Student: An isoleucine in a target loop lies within reach of two binder helices. The target is a Campylobacterales protein containing a type IV restriction endonuclease Mrr domain, and the design is a 67-residue minibinder.

Target sequence: MKELTNYFMNKDIIFKQIDSITPKEIGSRKKIDIYHATSVKKEFYAIFIVDTKSRFLRKNADDLMILCETLSTHLDHNFKKKVLLISSPLCSKAKAYLKENKWSVYIDFM

Starting binder: NVNFFAIRDPEEALATLRRIVRTDPGYSERDALAAFKHVLRLAMKKGNDAVFEAGVEVIQAWLDRQQ

Modelled complex:
Amino acid sequence: MKELTNYFMNKDIIFKQIDSITPKEIGSRKKIDIYHATSVKKEFYAIFIVDTKSRFLRKNADDLMILCETLSTHLDHNFKKKVLLISSPLCSKAKAYLKENKWSVYIDFM
Amino acid sequence: NVNFFAIRDPEEALATLRRIVRTDPGYSERDALAAFKHVLRLAMKKGNDAVFEAGVEVIQAWLDRQQ
Repeated sequence: MKELTNYFMNKDIIFKQIDSITPKEIGSRKKIDIYHATSVKKEFYAIFIVDTKSRFLRKNADDLMILCETLSTHLDHNFKKKVLLISSPLCSKAKAYLKENKWSVYIDFM
Repeated sequence: NVNFFAIRDPEEALATLRRIVRTDPGYSERDALAAFKHVLRLAMKKGNDAVFEAGVEVIQAWLDRQQ
């Protein structure tokens, strides 16, 4: 938790609240760490951390976007900011696809 | 402002921050964010949750006034 808070502060993003939620709590079997936060600018953030050995492909990006919609429904609000923090091998087309859908994708968290 | 980042006590840093944001209407967002981050990092390092929460409240109030 402190590592996430520091990471985002280095990007000039300050959270007033950040909480974890397990994928199981929202009906998913995905191996993804999930956080949701509210910034001091009152923006909702969805944050996903992927650290697996498998390459992250376009299908994984589709699954991620579905998971984010599930999280939004579970919390009953939308997300202004959607973030993927990933250390897994990342397909360039999957990265481009996420960015086209207004996701922020970072590879330097871990 | 010159010695603000030398402050190592989270409660002192917070008190100094409160004074600065109250008395300096021309304080830029960039300078304010740097000062806010310093207070929050000190609070986290010392495990001082009360100062962290108070610091967040100061940040929010300051941003609300900037509109």

What surrounds that isoleucine?

Tutor: It is target I14, touched by binder L40 on helix 2 and I59 on helix 3. Helix 2 also meets target M9 and D12, while helix 3 faces target V40 and the lysines K16, K41 and K42. All structures and outcomes here are computed, not measured in experiments.

Student: Each round is compared with the working design, the best so far. Binder L40 rests against target M9 and I14. True or false: L40D weakens binding.

Tutor: True, predicted binding is far weaker. No reliable pose emerges, so the new contacts are unknown. Burying a charge against two nonpolar side chains is probably costly.

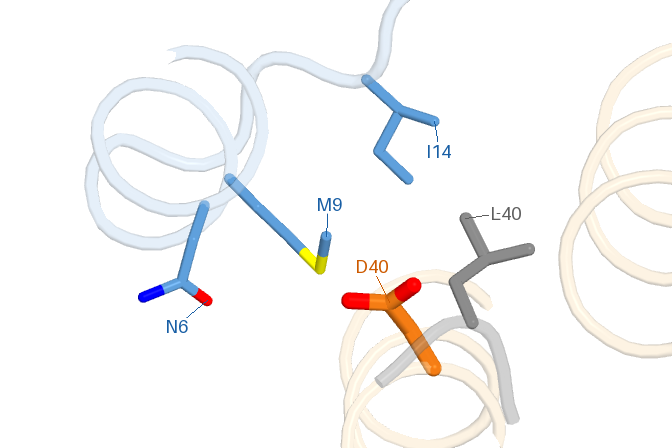
L40D near target N6, M9 and I14, with the old side chain gray, the new one orange and target residues blue. Each close-up shows one of several predicted models, with close polar atoms joined by dashes; the text counts only contacts that most of the models share.

Student: Is L40V, at that same contact with target M9 and I14, favourable or unfavourable?

Tutor: Strongly unfavourable in the prediction, so L40 stays. Valine keeps M9 but misses I14, while binder L33 loses target D12 and binder I59 loses I14. Being nonpolar seems insufficient without leucine's reach.

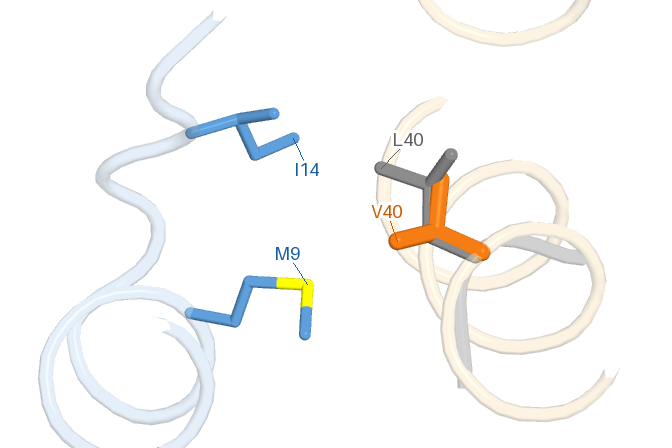
L40V with target M9 and I14.

Student: Binder M44, on helix 2, touches target K2, T5 and M9. Does M44Q gain or lose affinity?

Tutor: It loses predicted affinity. Glutamine retains only K2, and binder L33 and L63 lose target D12 and K41, respectively. A polar amide probably suits this surface less than methionine's greasy chain.

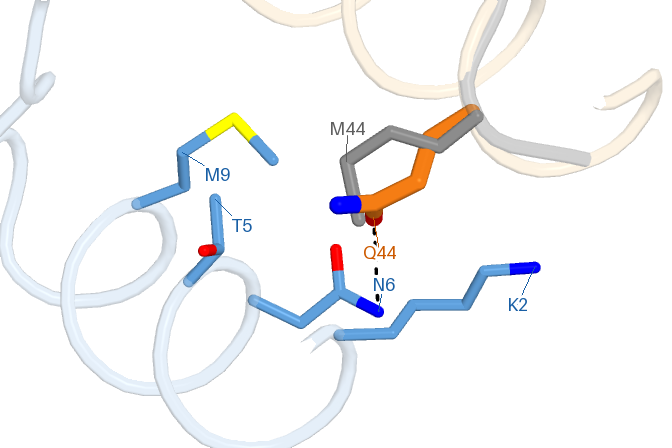
M44Q with target K2, T5, N6 and M9.

Student: Binder Q60, on helix 3, lies against target K16 and V40 and hydrogen-bonds to K16. Is Q60E likely to hurt the interaction?

Tutor: No, it is expected to help, and it enters the working design. Glutamate forms salt bridges with target K16 and K42, which probably outweigh binder L63 losing contact with target K41.

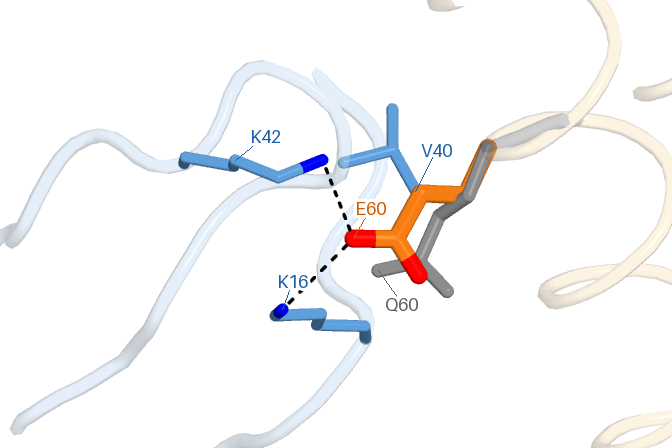
Q60E with target K16, V40 and K42.

Student: Binder K37, on helix 2, touches target M9 and forms a salt bridge with D12. If I introduce K37Y, does binding go down?

Tutor: Yes, predicted binding drops sharply. Tyrosine keeps M9 and hydrogen-bonds to target N10, and binder M44 gains target N6. However, both this position and binder L33 lose D12, which may explain the cost.

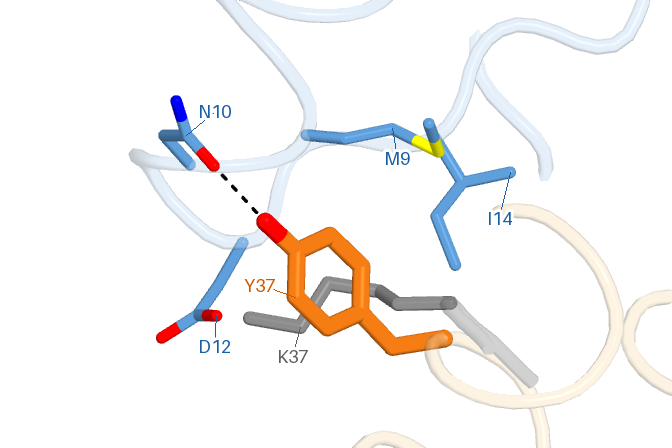
K37Y with target M9, N10, D12 and I14.

Student: Binder L63, on helix 3, now touches only target V40. Is L63Y a neutral substitution?

Tutor: No, it is predicted to be beneficial and is carried forward. Tyrosine contacts both V40 and target K41, its broad ring plausibly spanning the valine and the lysine's hydrocarbon stem.

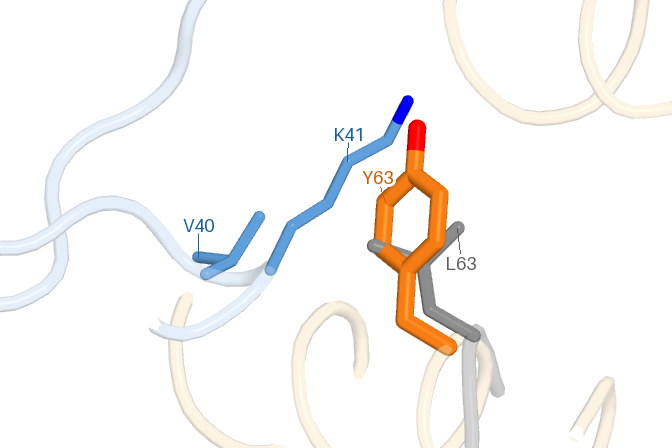
L63Y with target V40 and K41.

Student: Binder Y63 now covers target V40 and K41. True or false: Y63W makes a weaker binder.

Tutor: True, according to the prediction. Tryptophan holds K41 but loses V40, suggesting that the larger ring system cannot settle against both.

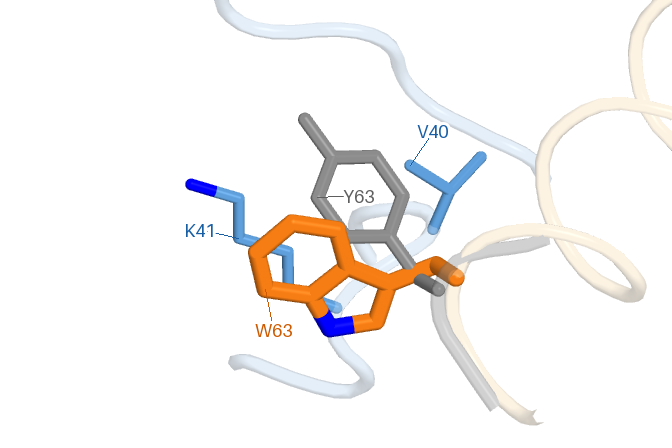
Y63W with target V40 and K41.

Student: Back at binder K37, with its target M9 contact and D12 salt bridge, is K37Q favourable or unfavourable?

Tutor: Neither; it looks neutral in the model, so K37 stays. Glutamine touches M9 and hydrogen-bonds to its backbone and to D12, while binder F36 gains target I14. Taken with K37Y, this suggests that D12 needs a polar partner, though not necessarily a charged one.

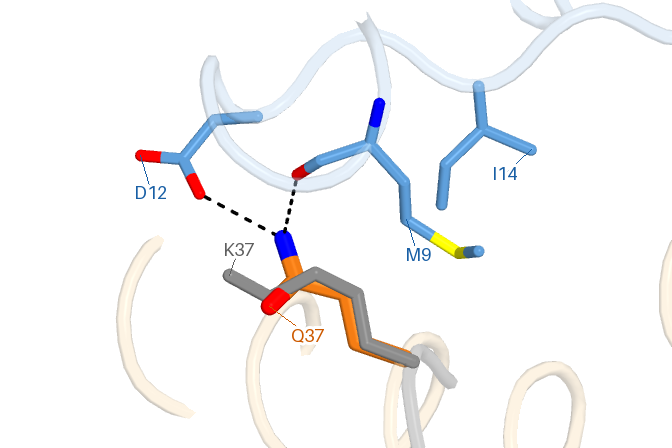
K37Q with target M9, D12 and I14.

Student: Binder E60 lies against target K16 and V40 and pairs with the charges of K16 and K42. Does E60R gain or lose affinity?

Tutor: It loses computed affinity. Arginine preserves the packing but neither salt bridge. Glutamate outranks both glutamine and arginine, as one would expect if these lysines favour a negative neighbour.

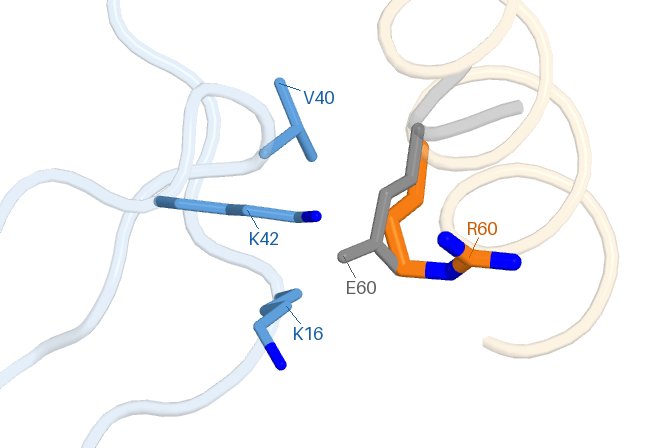
E60R with target K16, V40 and K42.

Student: In the working design, binder M44 touches target K2 and T5. Is M44P likely to hurt?

Tutor: Yes, it is predicted to hurt. Proline makes no lasting contact with the target and may also distort helix 2. As with glutamine, losing methionine's packing is a likely cost.

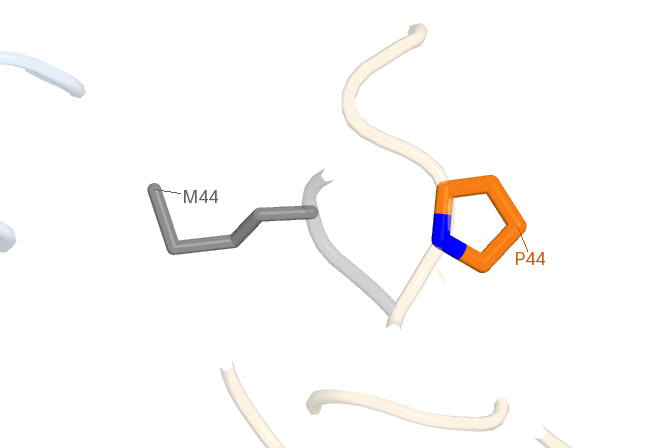
M44P, with the old binder laid onto the new pose.

Student: Binder L33, on helix 2, rests against target D12. If I introduce L33Y this round, does binding go down?

Tutor: Yes, modelled binding falls steeply. Tyrosine touches D12 and target I14 and hydrogen-bonds to the D12 backbone, and binder F36 gains I14. Yet binder E60 loses its salt bridge to target K42. The bulky ring may shift the binder, adding local contacts at a cost elsewhere.

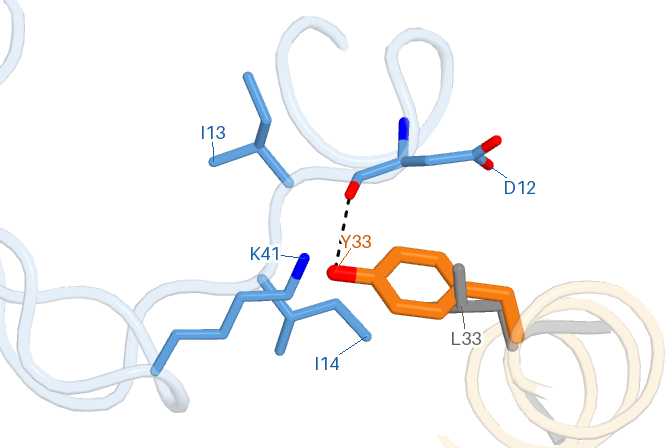
L33Y with target D12, I13, I14 and K41.

Student: Binder D64, on helix 3, forms a salt bridge with target K42. Is D64N neutral for binding?

Tutor: Yes, it is predicted to be about neutral, and D64 stays. Asparagine only grazes K42. This bridge may be dispensable because binder E60 also pairs with that lysine.

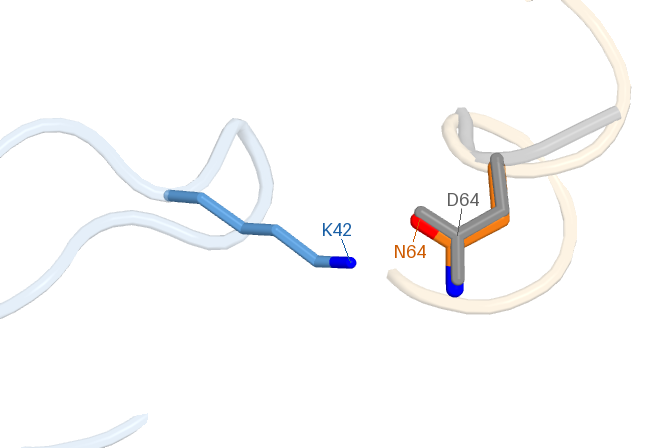
D64N with target K42.

Student: Return to binder Y63, against target V40 and K41. True or false: Y63Q weakens binding.

Tutor: True, and the predicted loss is large. Glutamine touches only K41, and a new hydrogen bond from binder R41 to target N6 does not compensate. Giving up both the ring and the V40 contact is the probable cause.

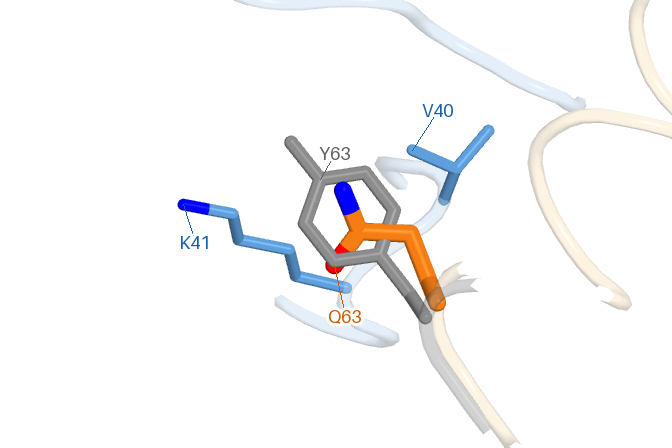
Y63Q with target V40 and K41.

Student: Is Y63M, replacing the same tyrosine over target V40 and K41, favourable or unfavourable?

Tutor: Unfavourable, as computed. Methionine touches both residues, so the contacts alone don't explain it. A rigid, flat ring may fit better than a flexible chain.

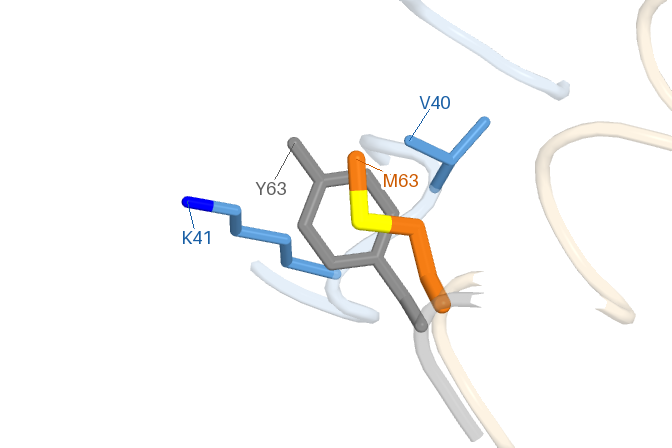
Y63M with target V40 and K41.

Student: Binder I59, on helix 3, contacts target I14 and V40. Does I59A gain or lose affinity?

Tutor: It gains predicted affinity and joins the working design. Alanine keeps V40 and gives up I14, which binder F36 now touches. The smaller side chain may let the helices settle better, though that F36 contact also appears in variants that do not improve.

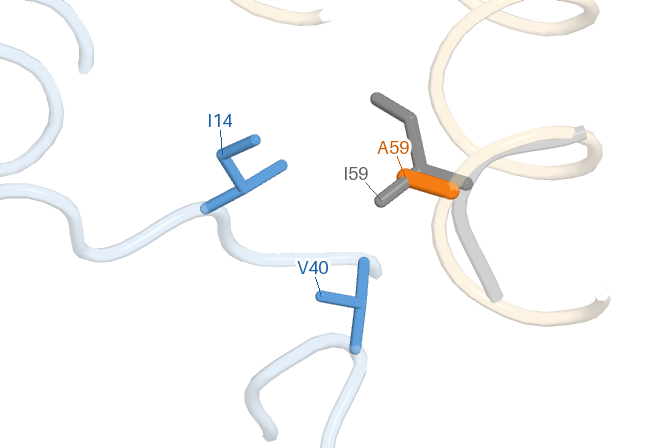
I59A with target I14 and V40.

Student: Binder Y63 still lies over target V40 and K41. Is Y63F likely to hurt the interaction?

Tutor: No, the modelled interaction stays about the same, and Y63 is retained. Phenylalanine keeps both contacts, implying that the ring matters more than the hydroxyl.

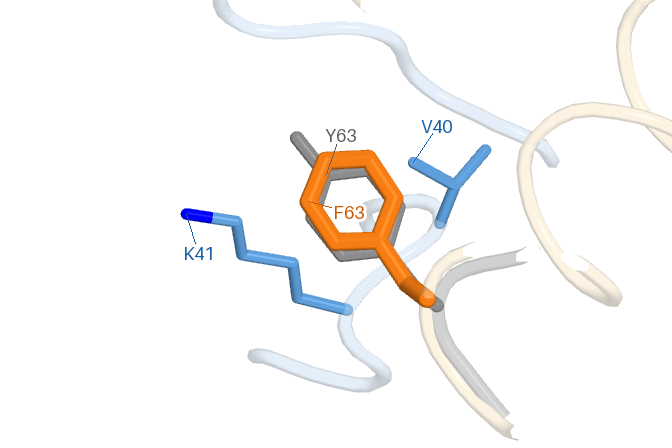
Y63F with target V40 and K41.

Student: Binder F36, on helix 2, now rests on target I14. If I introduce F36Y, does binding go down?

Tutor: Yes, predicted binding drops a long way. Tyrosine still touches I14, so the contacts offer no explanation. Perhaps the added hydroxyl is crowded, or buried without a hydrogen-bond partner.

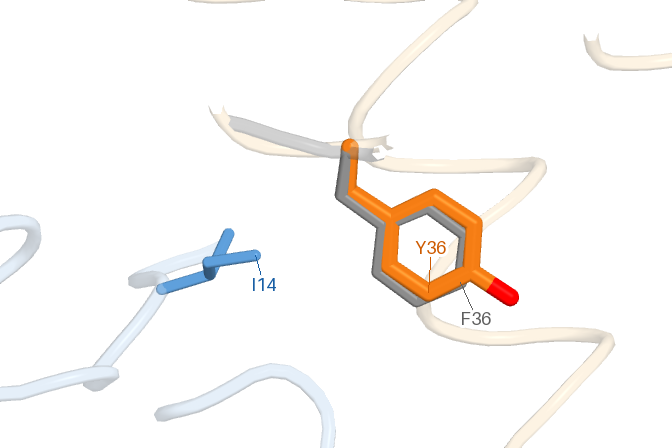
F36Y with target I14.

Student: Binder V56, on helix 3, touches target K16. Is V56F a neutral substitution?

Tutor: No, it is predicted to be highly detrimental. Phenylalanine reaches target I14, F15 and K16, and binder L33 gains I14. But binder F52 loses target T5, and binder E60 touches target K42 without its salt bridge. As with L33Y, extra bulk seems to push the interface out of alignment.

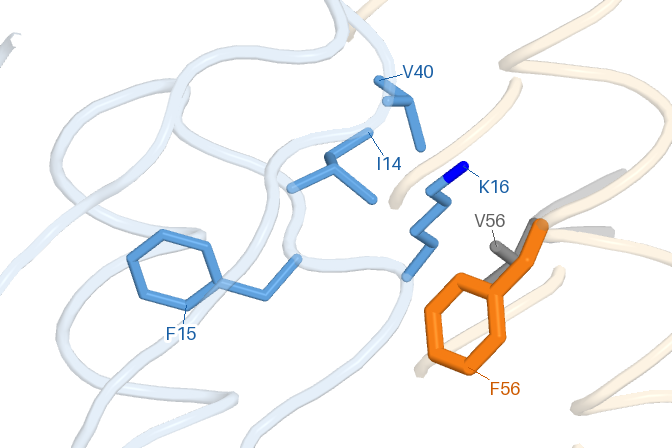
V56F with target I14, F15, K16 and V40.

Student: Which design ranks highest overall?

Tutor: The one carrying Q60E, L63Y and I59A. Its predicted binding is far better than the start's, and its interface is modelled with confidence.

Final binder: NVNFFAIRDPEEALATLRRIVRTDPGYSERDALAAFKHVLRLAMKKGNDAVFEAGVEVAEAWYDRQQ

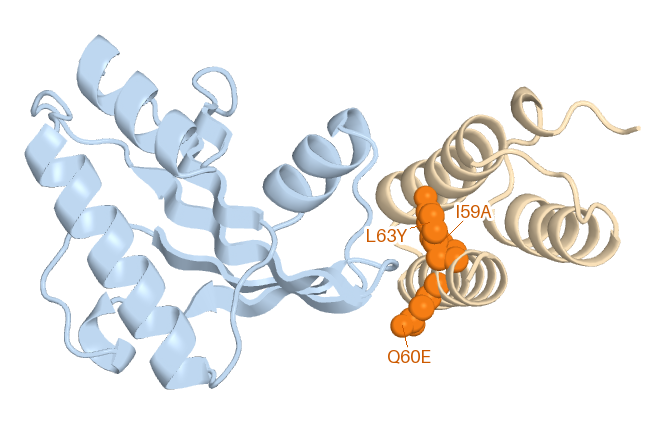
The whole final complex, with the target pale blue, the binder pale orange and the side chains changed by I59A, Q60E and L63Y as orange spheres.

Student: What does this target want from a binder?

Tutor: On binder helix 2, the predictions favour nonpolar side chains that fit closely: leucine at 40 across target M9 and I14, phenylalanine at 36 on I14, and methionine at 44 against target K2 and T5. At binder position 37, either lysine or glutamine can partner target D12.

On helix 3, they favour glutamate at 60 between target K16 and K42, tyrosine or phenylalanine at 63 over target V40 and K41, and small side chains at 56 and 59, namely valine and alanine. The charge at binder position 64 appears optional.

The binder changes they argue against are a shorter or charged residue at 40, glutamine or proline at 44, a positive charge at 60, a hydroxyl on the ring at 36, and an oversized or nonaromatic residue at 63. They also disfavour aromatic bulk at 33, 37 and 56, where new contacts come with the loss of existing salt bridges.